We start with a 79-residue minibinder that lays one of its strands alongside a strand of its target, a Zn-ribbon-containing nucleic-acid-binding protein from Actinomycetes, while its helices cover the neighboring surface.

Here is the target, possibly a single domain of that protein: MTYQGLLPDTHNVLTAPFWAATHERRLTAQRCSSCSVFRWPPSELCPECVSTAATWTQLAGTAEVWSYAVYHRSMHPAFTAVPYTVALLELPEGIRMYGAVVTSTGDADADGEVKIGDQVRAAFERTEDDVVLVRWIPSEEESALAAVQLEEQP

And here is the starting design: HKELKIILPGPDGNPEDYIEFYFREDGDDDDPDSLVQQAMDKLRAYLDANFDYDLSESMKKNFESLKKQLKKILKEALQ

Backbone model:
């Protein structure tokens, strides 16, 4: 099944570079040009030193699941199928992101279940509308899942 | 890691429309207000995390109802 949910506005000036990088299968975040601190979400000012200068810098594309939720009811139009999992992810670059975590079965059981502390890695889902979405998969899972066509960060 | 599992029933009472929240019990963000904020942020999904959508009035109402339920449950669980 191809992605059928609401798509992000990929032309917003503040975030367009993020979406452009996903077309190249790169996960990026702003890194302050003055103090080198990564930040997420994107913002005009560095939260550490208030500089306005930042560069969108490629991330390792790995994370640890800090906390998560499993939705058996859709609470957001970006998700049209249930169940789905959204996690708060802690990245080695010192930032946290929310991300959708996908598994090969889609169902929670002991073998495929996401747990706090699990390692995940970013993968990329091309949509029919020329938007590339970021998905997170368990680090040991194959990116070419039968239900979802995912590409890896090079 | 030790997990705090919270089950939030659906707003319309349908037993199949529940949400399972899993929080760290021993994290530095385990106070009730912080956990409520994390839960509300997860309701927005990754694609919407930093991009506000114009939420319908029914979605706003559903979010407020869930927030109230979640705050009550978390306060009891963390006593």
């Amino acid at each position: 099944m191809t992605y059928q949910g609401l798509l992000p506005d990929t032309h917003n000036v503040l975030t367009a570079p993020f979406w452009a990088a996903t077309h190249e299968r790169r996960l990026t975040a702003q890194r302050c040009s003055s103090c080198s601190v990564f930040r997420w979400p994107p913002s005009e000012l560095c939260p550490e030193c208030v500089s306005t200068a930042a560069t969108w810098t490629q991330l390792a594309g790995t994370a640890e699941v800090w906390s998560y939720a499993v939705y058996h009811r859709s609470m957001h139009p970006a998700f049209t199928a249930v169940p789905y999992t959204v996690a708060l992810l802690e990245l080695p670059e010192g930032i946290r992101m929310y991300g959708a975590v996908v598994t090969s079965t889609g169902d929670a059981d002991a073998d495929g279940e996401v747990k706090i502390g699990d390692q995940v890695r970013a993968a990329f889902e091309r949509t029919e509308d020329d938007v590339v979405l970021v998905r997170w998969i368990p680090s040991e899972e194959e990116s070419a899942l039968a239900a979802v066509q995912l590409e890896e960060q090079p | 890691h030790k997990e705090l599992k919270i089950i939030l029933p659906g707003p319309d009472g349908n037993p199949e429309d529940y949400i399972e929240f899993y929080f760290r019990e021993d994290g530095d963000d385990d106070d009730p207000d912080s956990l409520v904020q994390q839960a509300m942020d997860k309701l927005r999904a990754y694609l919407d995390a930093n991009f506000d959508y114009d939420l319908s009035e029914s979605m706003k109402k559903n979010f407020e109802s869930l927030k109230k339920q979640l705050k009550k449950i978390l306060k009891e669980a963390l006593q």

The binder's Tyr18, Glu20 and Tyr22 form backbone hydrogen bonds with the target's His72, Val70 and Tyr68, respectively, and binder Arg24 makes a salt bridge with target Glu64. The binder's first helix lies over the target's Val86 and Tyr98, and its second meets Met75 and Pro77. All structures here, and every rise or fall in binding, are computed predictions that no measurement has confirmed.

The first trial is E20F/D41N, and computed binding drops sharply. Binder Glu20 had been hydrogen bonding to target His72, and binder Asp41 to target Tyr98. Phenylalanine cannot replace the bond to histidine, but the variant cannot be reliably placed on the target, so the cause is uncertain. The start remains our working design, the one we build on and compare against.

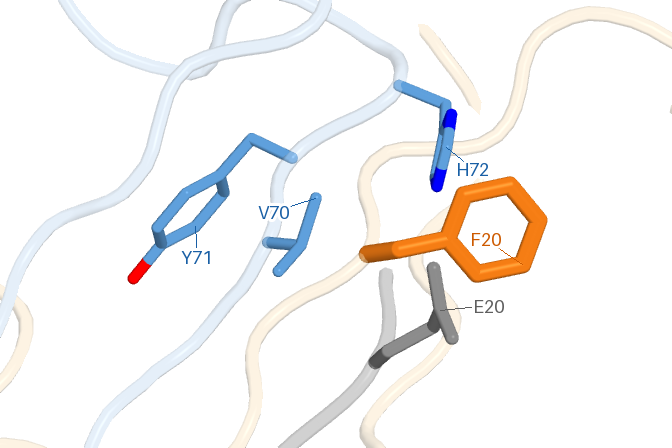
E20F near target Val70, Tyr71 and His72, with the variant laid onto the earlier pose, the old side chain gray, the new one orange and target residues blue. Here and below, any dashes link polar atoms that lie close in one sampled model; the discussion ignores those that don't recur across predictions.

Next comes E20K/F23M, which also ranks far lower. Lysine reverses the charge facing target His72, while methionine replaces a binder phenylalanine that only grazed target Ser67 and Ile116. Again there is no dependable pose from which to read new contacts.

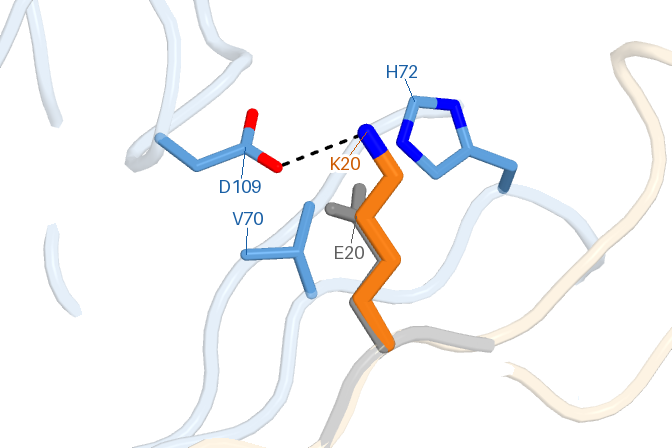
E20K, drawn with target Val70, His72 and Asp109.

With E20Q/L66F, computed binding goes down steeply. Glutamine keeps glutamate's shape without its charge, and binder Leu66 had only brushed target Met75. The placement is once more unresolved. We can suspect that the carboxylate matters, although each replacement of Glu20 has come with another substitution.

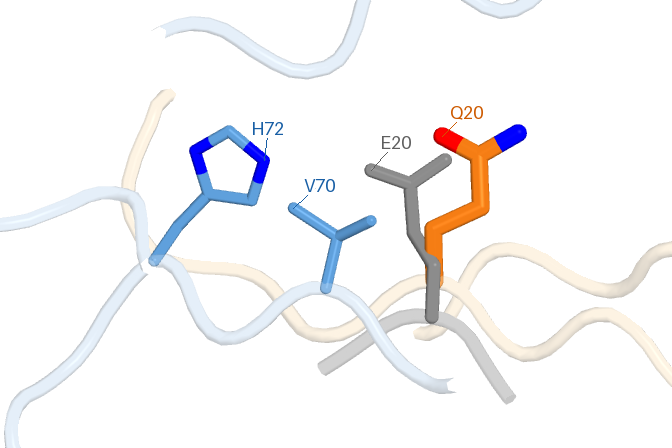
E20Q beside target Val70 and His72.

Now take K42I, in the binder's first helix, which ranks higher. The lysine hydrogen bonded to target Ser67 and lay against Tyr68, Ala69, Val86 and Tyr98. Isoleucine gives up Ser67 and Ala69, keeps the others, and adds packing against target Tyr71, to which its backbone still bonds. This largely nonpolar patch probably suits a branched hydrocarbon better than a charged side chain. Elsewhere, binder Ile19 reaches target Arg73, and binder Tyr46 gains hydrogen bonds to the target backbone at Met75 and Phe79. This becomes the working design.

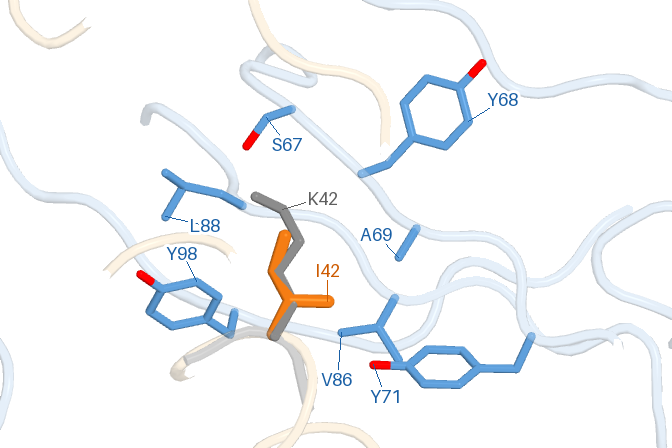
K42I among target Ser67, Tyr68, Tyr71, Val86 and Tyr98.

D41N/F51Y leaves computed binding about where it was. Asparagine preserves the hydrogen bond to target Tyr98, so that contact seems not to need a charge. In the loop between the binder's helices, Phe51 of the working design rests on target Thr15, Trp40 and Pro42, whereas tyrosine sits against Pro8 and Trp19. Neither substitution is kept.

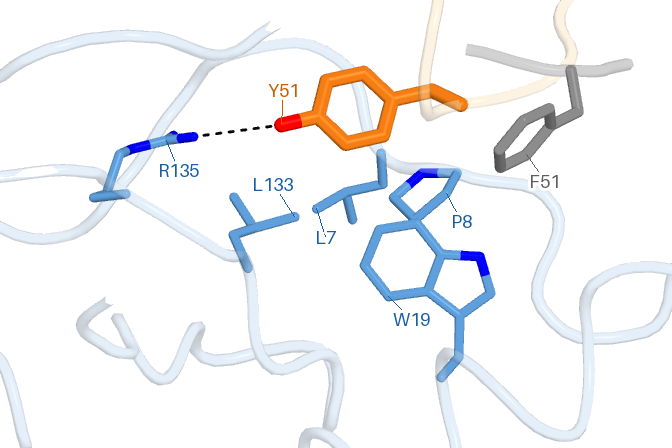
F51Y near target Pro8 and Trp19, with the old binder laid onto the new pose.

F51Y alone also ranks about the same. This time the tyrosine finds no lasting partner on the target, which suggests that the ring's earlier contacts contribute little. We stay with phenylalanine.

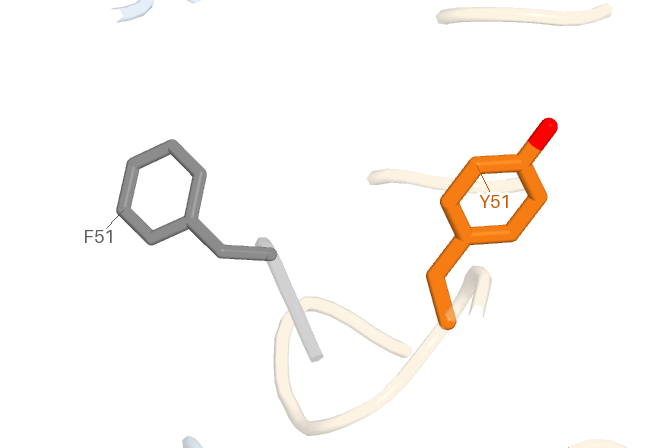
F51Y with the old binder laid onto the new pose and no target residue near enough to draw.

The next trial, L43F, brings no real change in rank. Binder Leu43 touched target Tyr71, and the larger ring also reaches Met75, Phe79 and Tyr84. However, hydrogen bonds from the binder's backbone to target Tyr71 disappear, as does the one from binder Tyr46 to target Phe79. Gains and losses may cancel, and leucine stays.

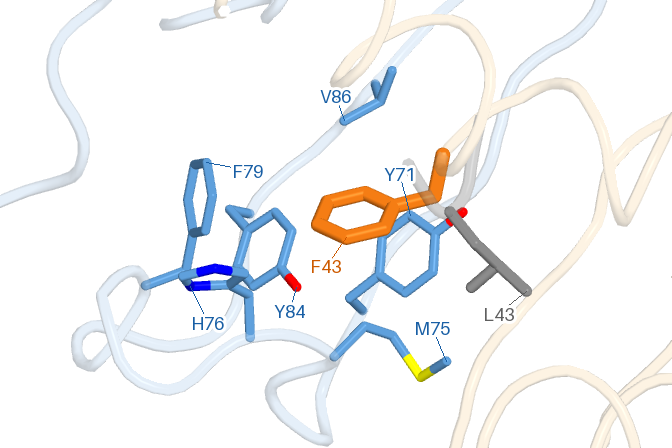
L43F with target Tyr71, Met75, Phe79 and Tyr84.

For E16D/L47V, computed binding holds level. Either acid at binder position 16 merely skims target His72. Valine at 47 keeps leucine's contacts with target His76 and Phe79 and adds Leu6. These conservative substitutions appear tolerated, but are not carried forward.

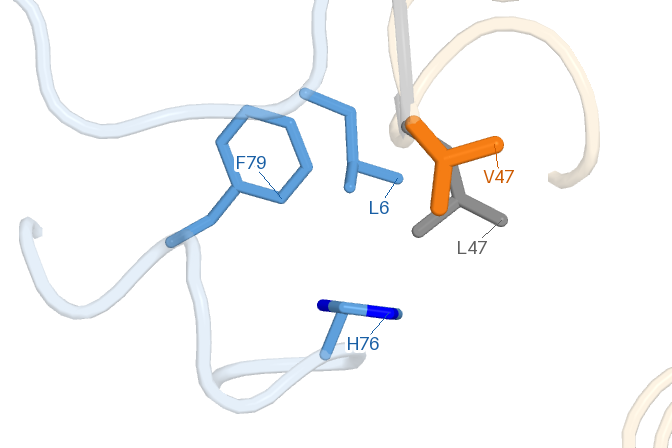
L47V near target Leu6, His76 and Phe79.

E16T/F51W likewise ranks alongside the working design. Threonine stays at the fringe of target His72, while tryptophan covers the target's Thr15, Trp40 and Pro42, as phenylalanine did, and extends to Pro41. More aromatic surface brings no apparent benefit, and the pair is set aside.

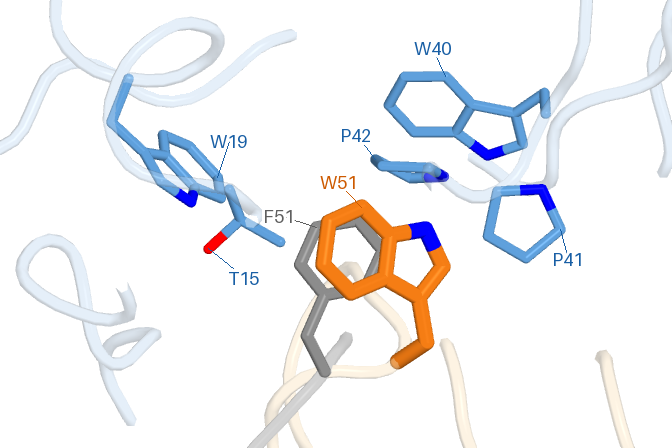
F51W with target Thr15, Trp40, Pro41 and Pro42.

With P9N, computed binding is essentially unchanged. Both residues in this binder loop make only glancing contact with target Arg73. Binder Tyr53 loses its packing against target Leu6, seemingly at little cost. Proline remains.

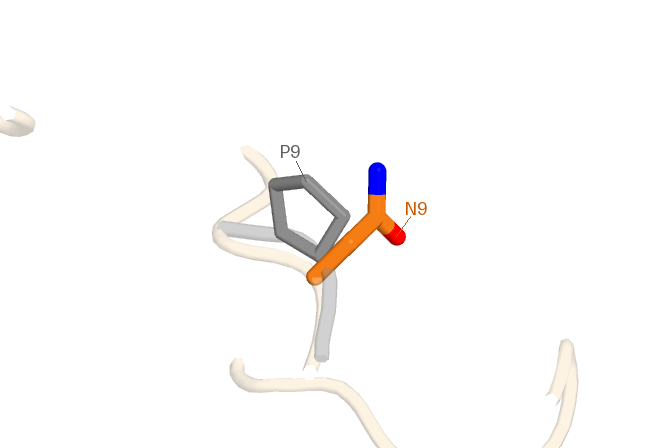
P9N, with no target residue close enough to show.

Then we have E20M/D52K, and it ranks lower. Methionine maintains the backbone pairing with target Val70 but loses both the hydrogen bond and the packing with His72. Lysine at binder position 52 leaves the target's Asp9 and Asn12, where aspartate had rested. The binder shifts, picking up contacts with target His76 and Phe79 while losing others, including the bond from its Arg24 to the backbone of target Trp66. This fits a role for the Glu20 side chain, though D52K may share the blame.

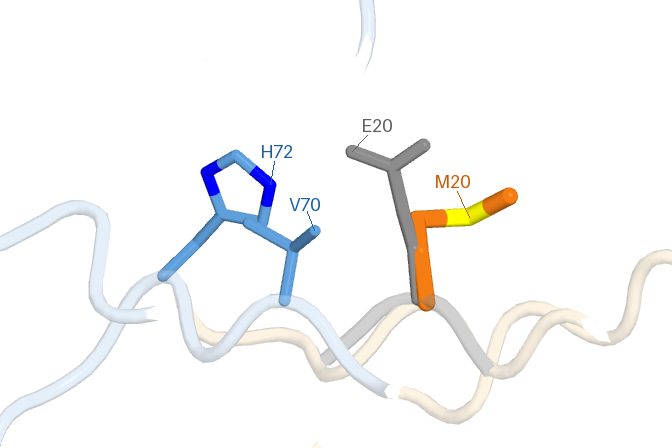
E20M beside target Val70 and His72.

Y18E sends computed binding down. The backbone hydrogen bond to target His72 survives, but the tyrosine's packing against that histidine is gone. Because this substitution comes alone, we can reasonably infer that the ring adds something backbone pairing cannot supply.

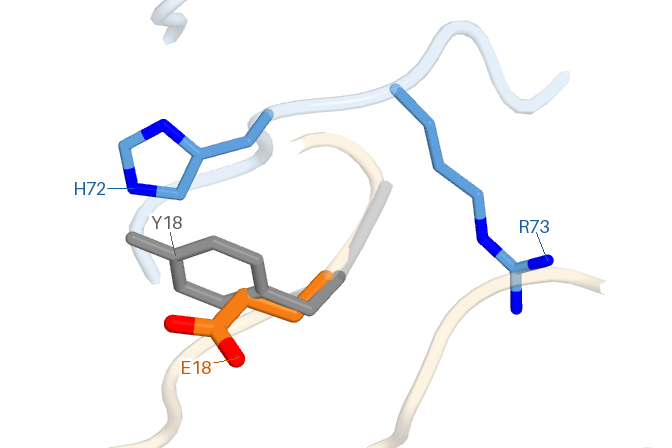
Y18E next to target His72 and Arg73.

Y18P/D52G ranks lower too. Proline has no amide hydrogen to donate, and binder position 18 now loses its backbone bond to target His72 along with the packing. Glycine at 52 lets go of target Asp9 and Asn12. A new salt bridge from binder Asp17 to target Arg73 apparently fails to compensate.

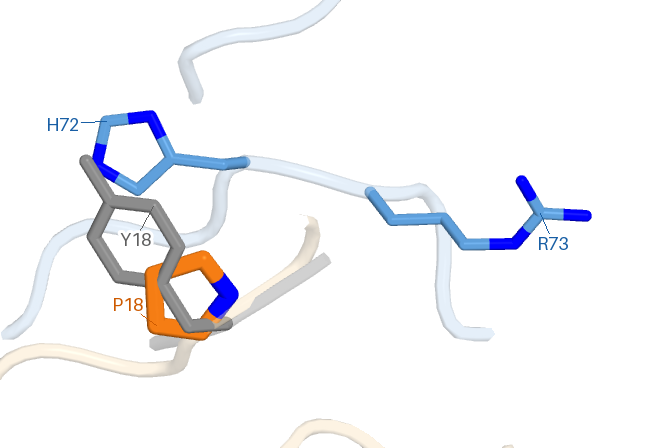
Y18P, shown with target His72 and Arg73.

After L47I, the ranking scarcely moves. Isoleucine retains target His76 but no longer packs against Phe79. Together with the valine variant, this suggests that binder position 47 accepts several aliphatic shapes. The working design keeps leucine.

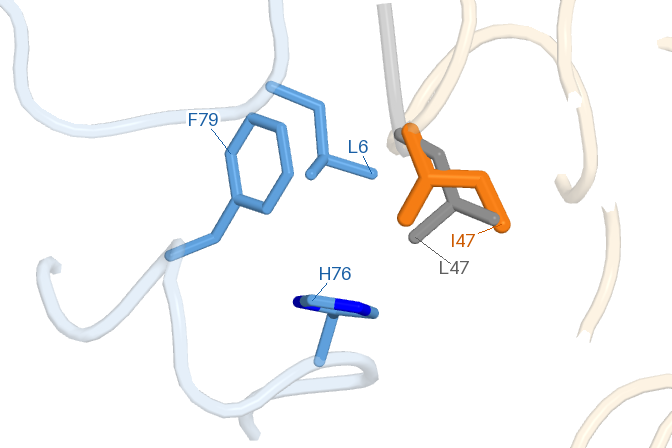
L47I near target Leu6, His76 and Phe79.

Now consider D41N/A45K, where computed binding goes up. Both positions in the binder's first helix face target Tyr98. Asn41 loses the aspartate's hydrogen bond and hardly reaches the ring, while Lys45 packs against it, as alanine did. Binder Tyr46 also settles onto Tyr98, binder Tyr18 gains a hydrogen bond to target His72, and binder Glu20 packs against target Val70. Meanwhile, binder Gln38 releases target Ser67 and Leu88. Lysine's long chain may cover the ring better, and D41N looked neutral earlier, but A45K is not tested alone, so the credit belongs to the pair. Both enter the working design.

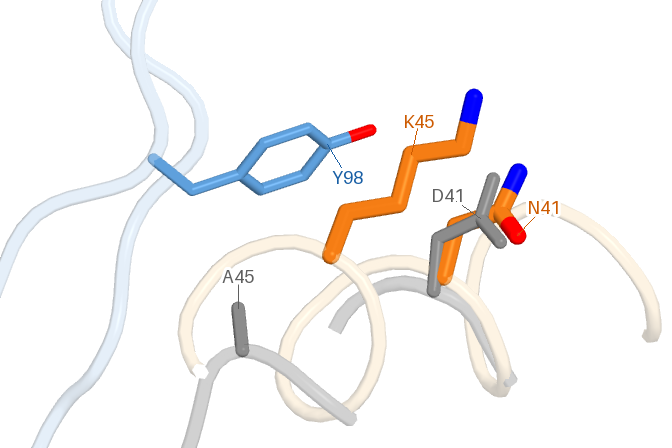
A45K and D41N around target Tyr98, with the old binder laid onto the new pose.

N50H/Q69F ranks far lower. Binder Asn50 had been hydrogen bonding to the backbone of target Tyr98, and histidine lies against target Pro8 and Trp19 instead. Binder Gln69 was only just in reach of target Arg73, and phenylalanine there makes no stable contact. The contacts just gained by binder Tyr18, Glu20 and Tyr46 vanish, although new ones form with target Arg73 and Trp66. Losing the asparagine's bond could loosen the helix's hold, but we cannot separate the two substitutions.

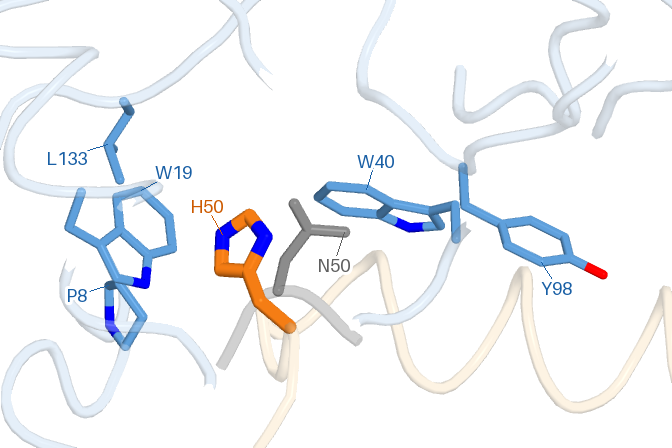
N50H with target Pro8, Trp19 and Tyr98.

With L8V/P11D, computed binding goes up. Valine, like leucine before it, only brushes target Arg73. Binder Pro11 had packed against that arginine, whereas aspartate has no persistent target contact. The gains lie elsewhere: the backbone of binder Pro9 bonds to Arg73, binder Asn62 meets target Met75, and binder Asp52 trades a bond to target Asn12 for packing against Asp9. The loop may have rearranged, but direct contacts do not explain the result or single out either substitution. Both are kept.

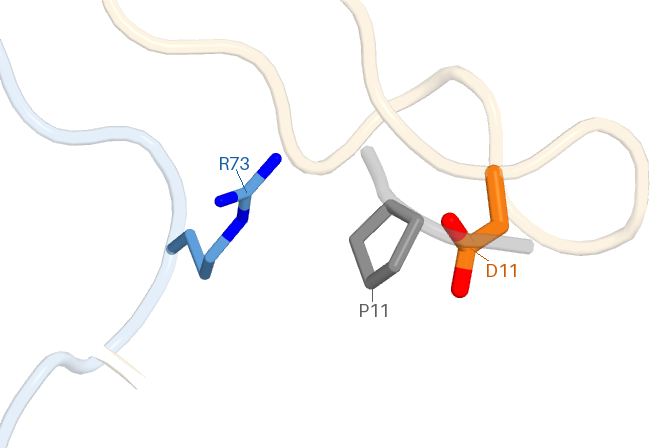
P11D near target Arg73.

That makes K42I/D41N/A45K/L8V/P11D the best design overall, ranking far higher than the start, with a confidently predicted interface.

Its sequence is: HKELKIIVPGDDGNPEDYIEFYFREDGDDDDPDSLVQQAMNILRKYLDANFDYDLSESMKKNFESLKKQLKKILKEALQ

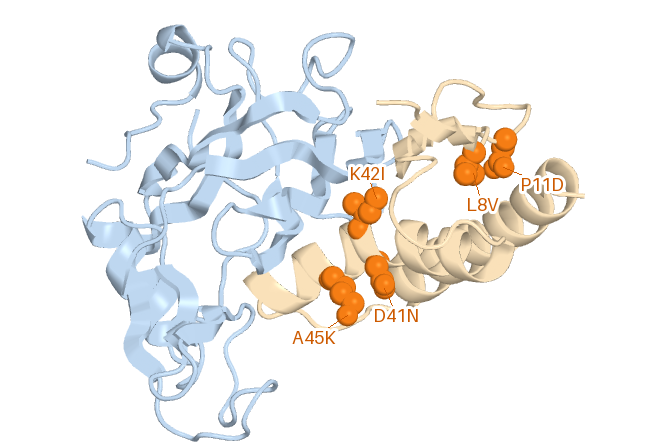
The whole final complex, with the target pale blue, the binder pale orange and the side chains that differ from the start as orange spheres.

So what does this target want? The predictions favor a binder strand paired with the target's Tyr68, Val70 and His72, offering that histidine an aromatic ring from position 18 and, probably, a glutamate from 20. Binder Tyr22 and Arg24, the latter bridging to target Glu64, hold the other end, though neither was varied. In the binder's first helix, the predictions favor a branched nonpolar residue at 42, over target Tyr68 and Val86, and Asn41 together with Lys45 near target Tyr98. They also favor Val8 together with Asp11 around the binder loop by target Arg73.

Binder positions 9, 16, 43, 47 and 51 tolerate the substitutions tried, and extra bulk at 43 or 51 earns nothing. The changes to avoid, by these predictions, are removing the ring or backbone pairing at 18, replacing Glu20, and combining His50 with Phe69.